# Designing an antibody Fv against a Fusobacterium peptidase S26 domain-containing protein

Target: MKRRDMRKKYVWFLFLILVIGTLQYKSRDYTINITRSLPLGIYHLEEASDIQLGDIVQFQLEKEKMDFLYDREYLPRIADTLLKIVAADSTNSEKIRIQNNSIFPILYIGNHNWGPILPADSKNRVVPQISLEEMKPKEGEYLLLSPVARSFDGRYWGSISKEKILKKATPILIF

Starting Fv, numbered sequentially along each chain: VH: DVQLQESGPSLVKPSQTLSLTCSVTGDSISSRSWSWIRKFPGNRLEYMGYVTRSGSALYNPSLKSRISITRDTSKNQYYLDLNSVTTEDTATYYCANGGLRYWGQGTLVTVSA VL: DIVLTQSPATLSVTPGNSVSLSCRASQSVIAFLHWYQQKSHESPRLLIKAFGIQMSGIPSRFSGSGSGTDFTLSINSVETEDFGMYFCQQNLNFPYTFGGGTKLEIK

Co-folded model of the target and the binder:
């Protein structure tokens, strides 16, 4: 029972590695998410035109911020991009609020709970803190978040310029 | 500013192929994915499939090998072909982008002898 | 396939009152659940995108909530223009699926 389940997972992981290599080499229409900030799986990529709230986007941060992610092991070194959700832009920036009625501040956008703003990561290392004003996207900026409570995302690095967006993503096969 | 419009026959005989065209304006069809959805009598919606920006397609297994979604980037159009139709394929057919934000107006296709 | 069950099938309401429409998934869709409105002789209109995100141009009286398997579309102070069909849709796993719809009708 346990050996059969382990064998199925091992074969699936080997197949996944082959699929990832083939898709990335022959087509730039796909990416795989290997972090738990979004569901693990294969995502379809399309041009980053007409980006709207709720879109999943593929992007990169500045080299210094990317190095921070790698050094903290928030992002595996084989990944050179991030996937997050466009949670806010200039049209709903006024709906971003911090609710302080629990152990940690809770980030809301309208009625949707995006989870806590934590002072430290799971290894008790201090994480960057920013003001609400730094979170609020200006024209041409996006606040990028994940629904996972310990996601290291725009609640800690602020809004980013739309020029940093590479592609839009859509789930195809979630593991 | 993205606009989609379906065109094609409103009546198709059983066993024939249903063929529809979606004309897209306001965006290049090579930059994103594009979908076909149908609404049966009784308000049931079915996601039929989509074509990716590389031109490959993904189809609802319920349609098996009867469905083909293709495109012509020079005309900024994409197409639905549904083979071997029956009266159960009578529905309003919609084209839409992959995120289902932009929809065509829909075209009713009746399959009748 | 993930089955989405909407209830009630029909909801009669006097304009000005508030309503809630239910969508229940056969398995978790996390929060990849969308809401559409379709009025007579019109195409579907996306109201609420995944994660409860309200689309630009949609009145603030529409809101989406829920995660996992149970989702709710709320309409505060229903207006006469709101009557029509409402559909939920999941895009976590292909094939993407729709709920059976809820008809919102006057009184």
């Amino acid at each position: 029972m346990k050996r059969r389940d382990m064998r199925k997972k091992y074969v699936w992981f080997l197949f996944l590695i082959l699929v990832i290599g083939t898709l990335q080499y022959k087509s730039r229409d796909y990416t795989i998410n290997i972090t738990r900030s979004l569901p693990l799986g294969i995502y379809h990529l399309e041009e980053a035109s007409d980006i709207q709230l709720g879109d999943i986007v593929q992007f990169q941060l500045e080299k210094e911020k990317m190095d921070f992610l790698y050094d903290r092991e928030y992002l595996p070194r084989i990944a050179d991009t991030l996937l997050k959700i466009v949670a806010a832009d200039s049209t709903n920036s006024e709906k971003i609020r911090i609710q302080n009625n629990s152990i940690f501040p809770i980030l809301y956008i309208g009625n949707h709970n995006w989870g806590p703003i934590l002072p430290a990561d799971s290894k008790n290392r201090v994480v960057p803190q920013i003001s609400l004003e730094e979170m609020k996207p200006k024209e041409g900026e996006y606040l990028l978040l994940s629904p996972v409570a310990r996601s290291f995302d725009g609640r800690y690095w602020g809004s980013i310029s739309k020029e940093k967006i590479l592609k839009k993503a859509t789930p195809i096969l979630i593991f | 500013d993205v606009q989609l419009q379906e065109s094609g026959p409103s009546l198709v005989k059983p066993s024939q192929t249903l063929s529809l065209t979606c004309s897209v304006t306001g965006d290049s069809i090579s930059s994103r994915s594009w979908s076909w959805i149908r609404k049966f009598p009784g308000n049931r919606l079915e996601y039929m499939g989509y074509v990716t920006r590389s031109g490959s397609a993904l189809y609802n297994p319920s349609l098996k090998s009867r469905i083909s979604i293709t495109r012509d980037t020079s005309k900024n159009q994409y197409y639905l072909d549904l083979n071997s139709v029956t009266t159960e394929d009578t529905a309003t057919y919609y084209c839409a982008n992959g995120g289902l934000r932009y929809w065509g107006q829909g075209t009713l296709v009746t399959v009748s002898a | 396939d993930i089955v989405l069950t909407q209830s009630p099938a029909t909801l009669s309401v006097t304009p000005g009152n508030s309503v809630s429409l239910s969508c229940r998934a056969s398995q978790s869709v996390i929060a990849f659940l969308h809401w559409y409105q379709q009025k007579s002789h019109e195409s579907p209109r996306l109201l609420i995108k995944a994660f409860g995100i309200q689309m630009s141009g949609i009145p603030s009286r529409f809101s989406g909530s829920g995660s996992g398997t149970d989702f709710t579309l709320s309409i505060n102070s229903v207006e006469t223009e709101d009557f029509g069909m409402y559909f939920c849709q999941q895009n976590l796993n292909f094939p993407y699926t729709f709920g059976g719809g809820t008809k919102l009708e006057i009184k």

Binding was never measured; all structures and outcomes here are computed predictions.

## Design 1

Heavy-chain R32 salt-bridges target D50, heavy-chain R53 salt-bridges target D29 and E47, and light-chain L92 touches target I174. Does combining R32N, R53L and L92P reduce binding?

Result: No, predicted binding holds. The salt bridges disappear, but P92 gains a backbone hydrogen bond with target L173. The bridges may be dispensable, or their loss offset. The parent sequence stays.

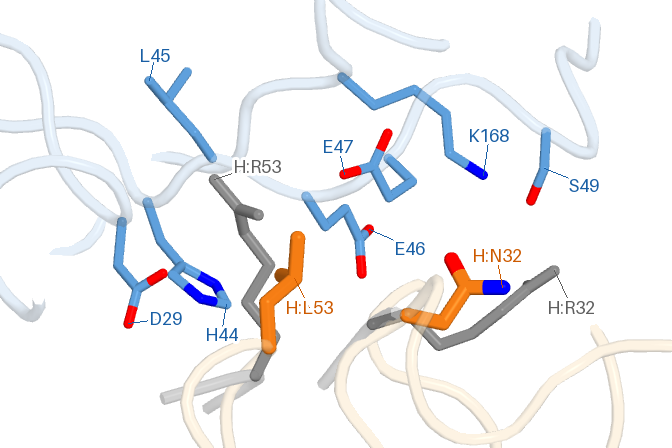
Heavy-chain R53L and R32N (old side chains gray, new orange) with target D29, H44–E47, S49 and K168 (blue). Here and below, any dashes link polar atoms that lie close in one sampled model; the text goes by what most predictions agree on, which may be fewer bonds.

## Design 2

Heavy-chain Y102 hydrogen-bonds to target D50, light-chain K49 salt-bridges target D55, and light-chain M55 grazes target Q52. If you tried Y102R, K49Y and M55F, what would you anticipate?

Result: A steep decline in predicted binding. No reliable pose emerges to explain it, and the mutations are dropped.

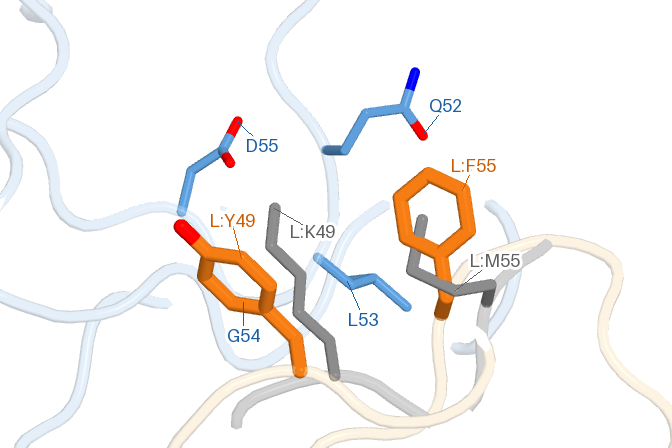
Light-chain K49Y and M55F with target Q52–D55.

## Design 3

Heavy-chain A57 makes no consistent target contact. Is A57T a help, a hindrance, or neither?

Result: A predicted help. T57 also lacks consistent contact, but heavy-chain S33 now touches and hydrogen-bonds to target H44, suggesting an indirect effect. A57T joins the parent sequence.

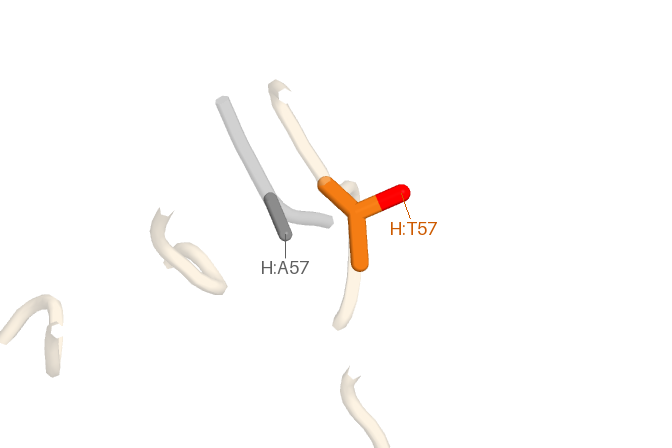
Heavy-chain A57T, with no target residue close enough to draw.

## Design 4

Heavy-chain S31 shares a backbone hydrogen bond with target E47, heavy-chain R53 salt-bridges target D29 and E47, and light-chain F32 rests against target P39, I56 and P171. Are S31R, R53F and F32R tolerated without loss of affinity?

Result: No, much predicted affinity is lost. The backbone bond and salt bridges vanish, and light-chain R32 retains only target P171. Charge probably suits that nonpolar patch poorly, though no mutation is isolated. None is kept.

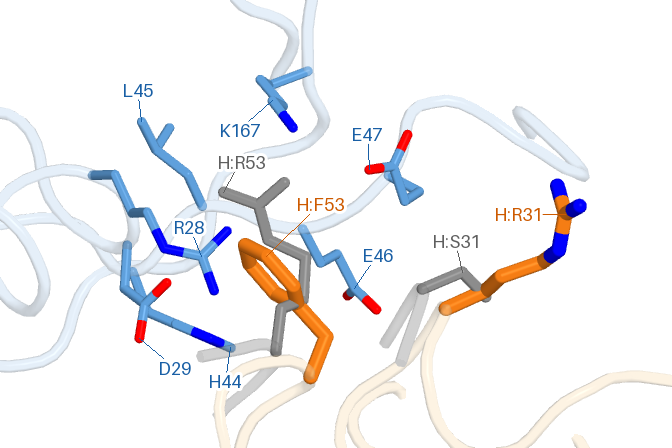
Heavy-chain R53F and S31R with target R28, D29, H44–E47 and K167.

## Design 5

Heavy-chain S33 hydrogen-bonds to target H44 and E46, while heavy-chain R53 pairs with target D29 and E47. If we introduced S33G and R53H, should we expect improvement?

Result: No, expect no meaningful change. G33 keeps only the backbone bond to target E46, and H53 lies against target E46 and E47 without salt bridges. New contacts, including heavy-chain Y50 against target H44, may compensate. The parent sequence stands.

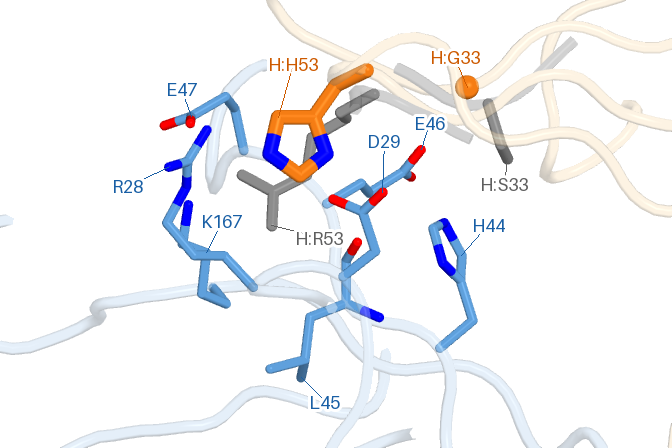
Heavy-chain R53H and S33G with target R28, D29, H44–E47 and K167.

## Design 6

Heavy-chain S31 bonds to the backbone of target E47, light-chain I30 touches target P39, and light-chain L33 has no lasting contact. Does combining S31G, I30Q and L33I reduce binding?

Result: No, it increases predicted binding. G31 keeps the backbone bond, Q30 still touches target P39, and heavy-chain Y50 meets target H44. Glycine's flexibility may ease the loop's fit, but this design cannot apportion credit. All three carry forward.

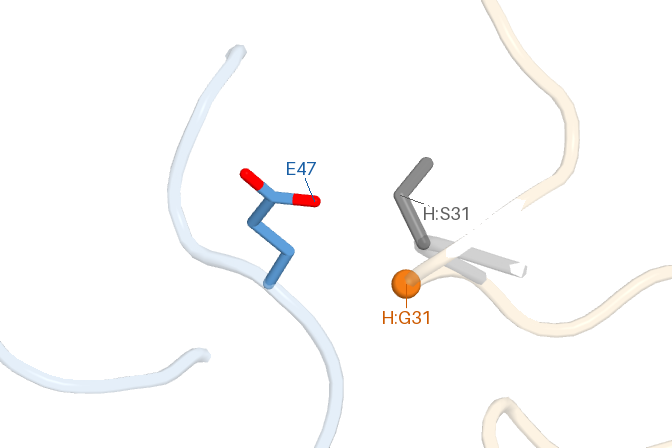
Heavy-chain S31G with target E47.

## Design 7

Heavy-chain R53 salt-bridges target D29 but lies near positively charged target R28 and K167. Light-chain Y96 hydrogen-bonds to the backbone of target P171. What would you anticipate from R53A with Y96W?

Result: A predicted improvement. The A53 backbone bonds to target H44, W96 trades the hydrogen bond for packing against target T170 and I172, and heavy-chain R32 gains a salt bridge to target E47. Less repulsion and broader packing may both contribute, although earlier designs removing R53 show no gain. Both mutations are kept.

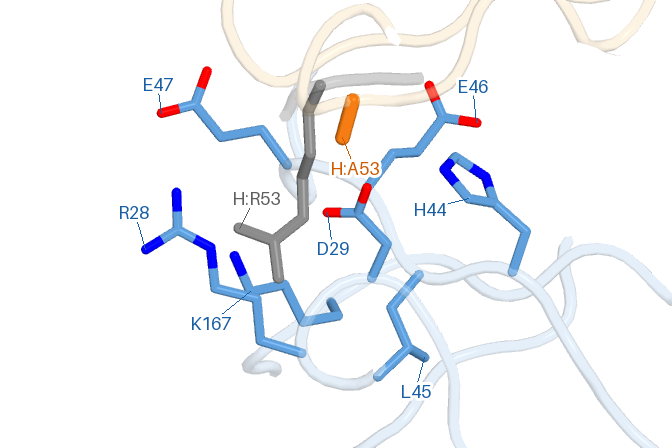
Heavy-chain R53A with target R28, D29, H44–E47 and K167.

## Design 8

Heavy-chain R101 hydrogen-bonds to target Q52, and light-chain N93 to the backbone of target I174. What is your verdict on R101Q with N93L: help, hindrance, or neither?

Result: A major predicted hindrance. Q101 only brushes target Q52, and L93 makes no lasting contact. Either lost hydrogen bond could be responsible. Neither mutation is kept.

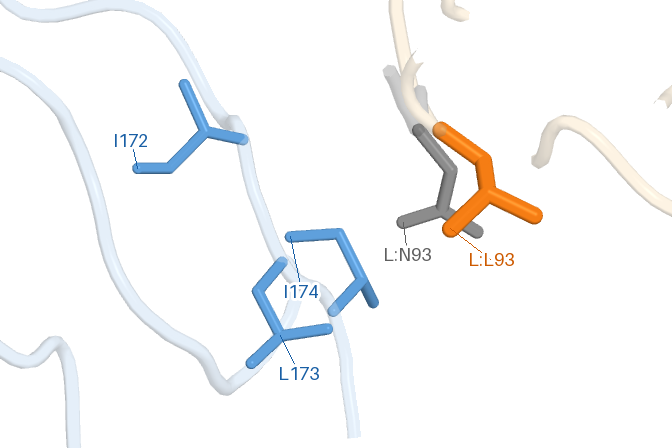
Light-chain N93L with target I172–I174.

## Design 9

Heavy-chain G31 and light-chain N93 bond to the target backbone at E47 and I174, respectively. Are G31S and N93L tolerated without loss of affinity?

Result: No, predicted affinity falls sharply. The modelled pose is too uncertain for contacts to explain why. The parent sequence stays.

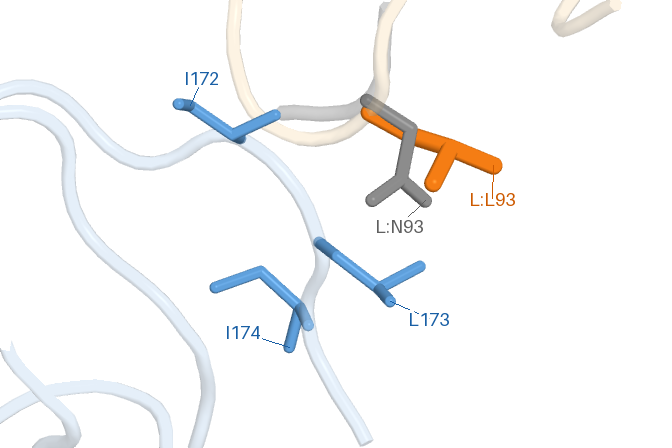
Light-chain N93L with target I172–I174.

## Design 10

Heavy-chain S54 hydrogen-bonds to target D29, light-chain S56 to target T91, and the light-chain F94 backbone to target I172. Should we expect S54R, S56N and F94I to improve the binder?

Result: No, expect a decline. I94 keeps the backbone bond, but N56 loses the bond to target T91. R54 salt-bridges target D29 while approaching target R28 and K167, so repulsion may outweigh attraction. All three are dropped.

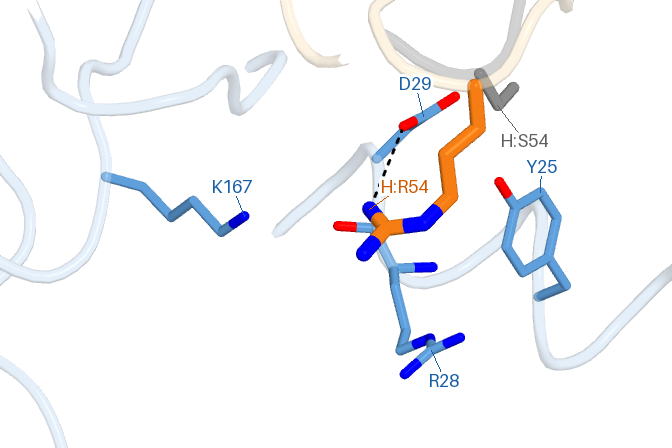
Heavy-chain S54R with target Y25, R28, D29 and K167.

## Design 11

Heavy-chain G31 and R101 hydrogen-bond to target E47 and Q52, respectively. Does G31S with R101Q reduce binding?

Result: Yes, it greatly reduces predicted binding. Q101 still bonds to target Q52, but heavy-chain S31 and R32 lose their bonds to target E47, casting suspicion on position 31. Neither mutation carries forward.

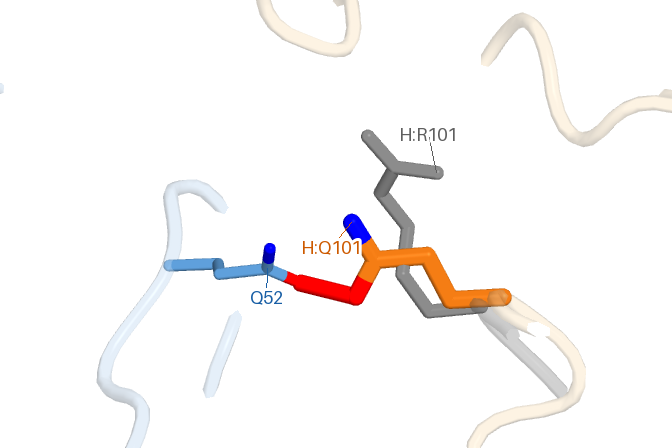
Heavy-chain R101Q with target Q52.

## Design 12

Heavy-chain G31 bonds backbone to backbone with target E47. If you tried G31S alone, what would you anticipate?

Result: A large predicted decline. That bond disappears, heavy-chain R32 swaps target E47 and S49 for D50, and heavy-chain A53 loses its bond to target H44. Serine makes the backbone bond in the starting Fv, so the need for glycine probably depends on the other mutations now present. G31 stays.

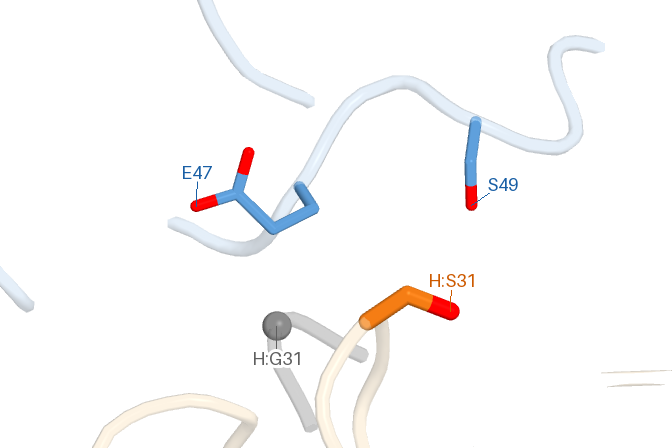
Heavy-chain G31S with target E47 and S49, the old binder overlaid on the new pose.

## Design 13

Light-chain N93 hydrogen-bonds to the backbone of target I174. Is N93L alone a help, a hindrance, or neither?

Result: A severe predicted hindrance. Leucine's side chain cannot make that bond, and neighbouring light-chain F94 loses its backbone bond to target I172. Asparagine probably anchors the loop along this target strand, and it stays.

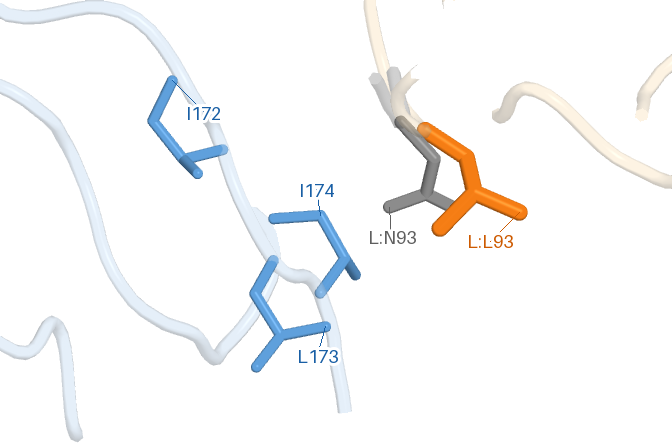
Light-chain N93L with target I172–I174.

## Design 14

Heavy-chain R101 hydrogen-bonds to target Q52, and heavy-chain Y102 to target D50 and Q52. Light-chain F51 rests against target I85 and P147. Are R101K, Y102W and F51W tolerated without loss of affinity?

Result: No, predicted affinity drops steeply. W51 preserves the old contacts, whereas K101 and W102 touch the target without hydrogen-bonding. This suggests, without proving, that the heavy-chain mutations are responsible. None of the three is kept.

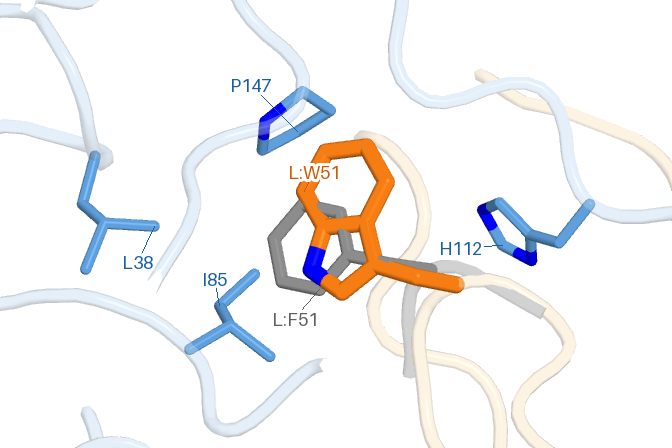
Light-chain F51W with target L38, I85, H112 and P147.

## Design 15

Light-chain framework residue K49 touches target G54 and salt-bridges target D55. If we introduced K49Q, should we expect improvement?

Result: No, expect a decline. Q49 hydrogen-bonds to target D55 and the backbone of target L53, but these bonds apparently cannot replace the charge pair. K49 stays.

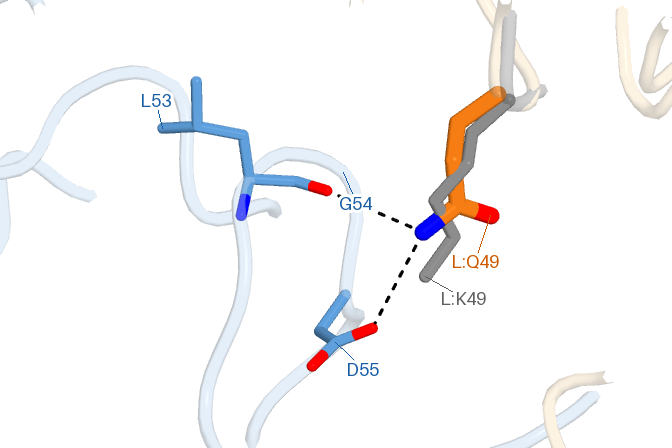
Light-chain K49Q with target L53–D55.

## What this target wants

Design 7 is the best overall and is predicted to bind far better than the start. It carries heavy-chain S31G, R53A and A57T with light-chain I30Q, L33I and Y96W.

Final sequence: VH: DVQLQESGPSLVKPSQTLSLTCSVTGDSISGRSWSWIRKFPGNRLEYMGYVTASGSTLYNPSLKSRISITRDTSKNQYYLDLNSVTTEDTATYYCANGGLRYWGQGTLVTVSA VL: DIVLTQSPATLSVTPGNSVSLSCRASQSVQAFIHWYQQKSHESPRLLIKAFGIQMSGIPSRFSGSGSGTDFTLSINSVETEDFGMYFCQQNLNFPWTFGGGTKLEIK

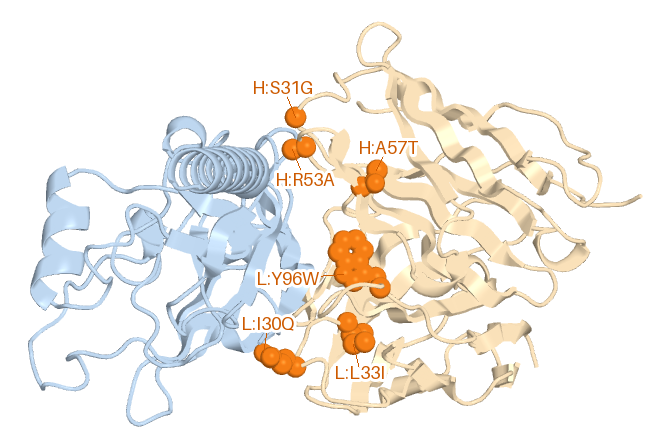
The final complex, with the target pale blue, the binder pale orange and mutated side chains as orange spheres.

The predictions most clearly favor flexible glycine at heavy-chain 31 against target E47, hydrogen-bonding asparagine at light-chain 93 against target I174, and positively charged lysine at light-chain 49 opposite target D55. Threonine at heavy-chain 57 appears to help indirectly.

Less certainly, since the evidence comes from combined mutations, they favor small alanine at heavy-chain 53 and hydrogen bonds from heavy-chain R101 and Y102 to the target's D50/Q52 loop. They also favor aromatic rings at light-chain 32 and 96, covering the largely nonpolar target surface around P39, P171 and I172.

In this background, avoid serine at heavy-chain 31, leucine at light-chain 93 and loss of charge at light-chain 49. Be wary of arginine at light-chain 32, which faces nonpolar residues, and at heavy-chain 54, where reaching target D29 also means approaching target R28 and K167.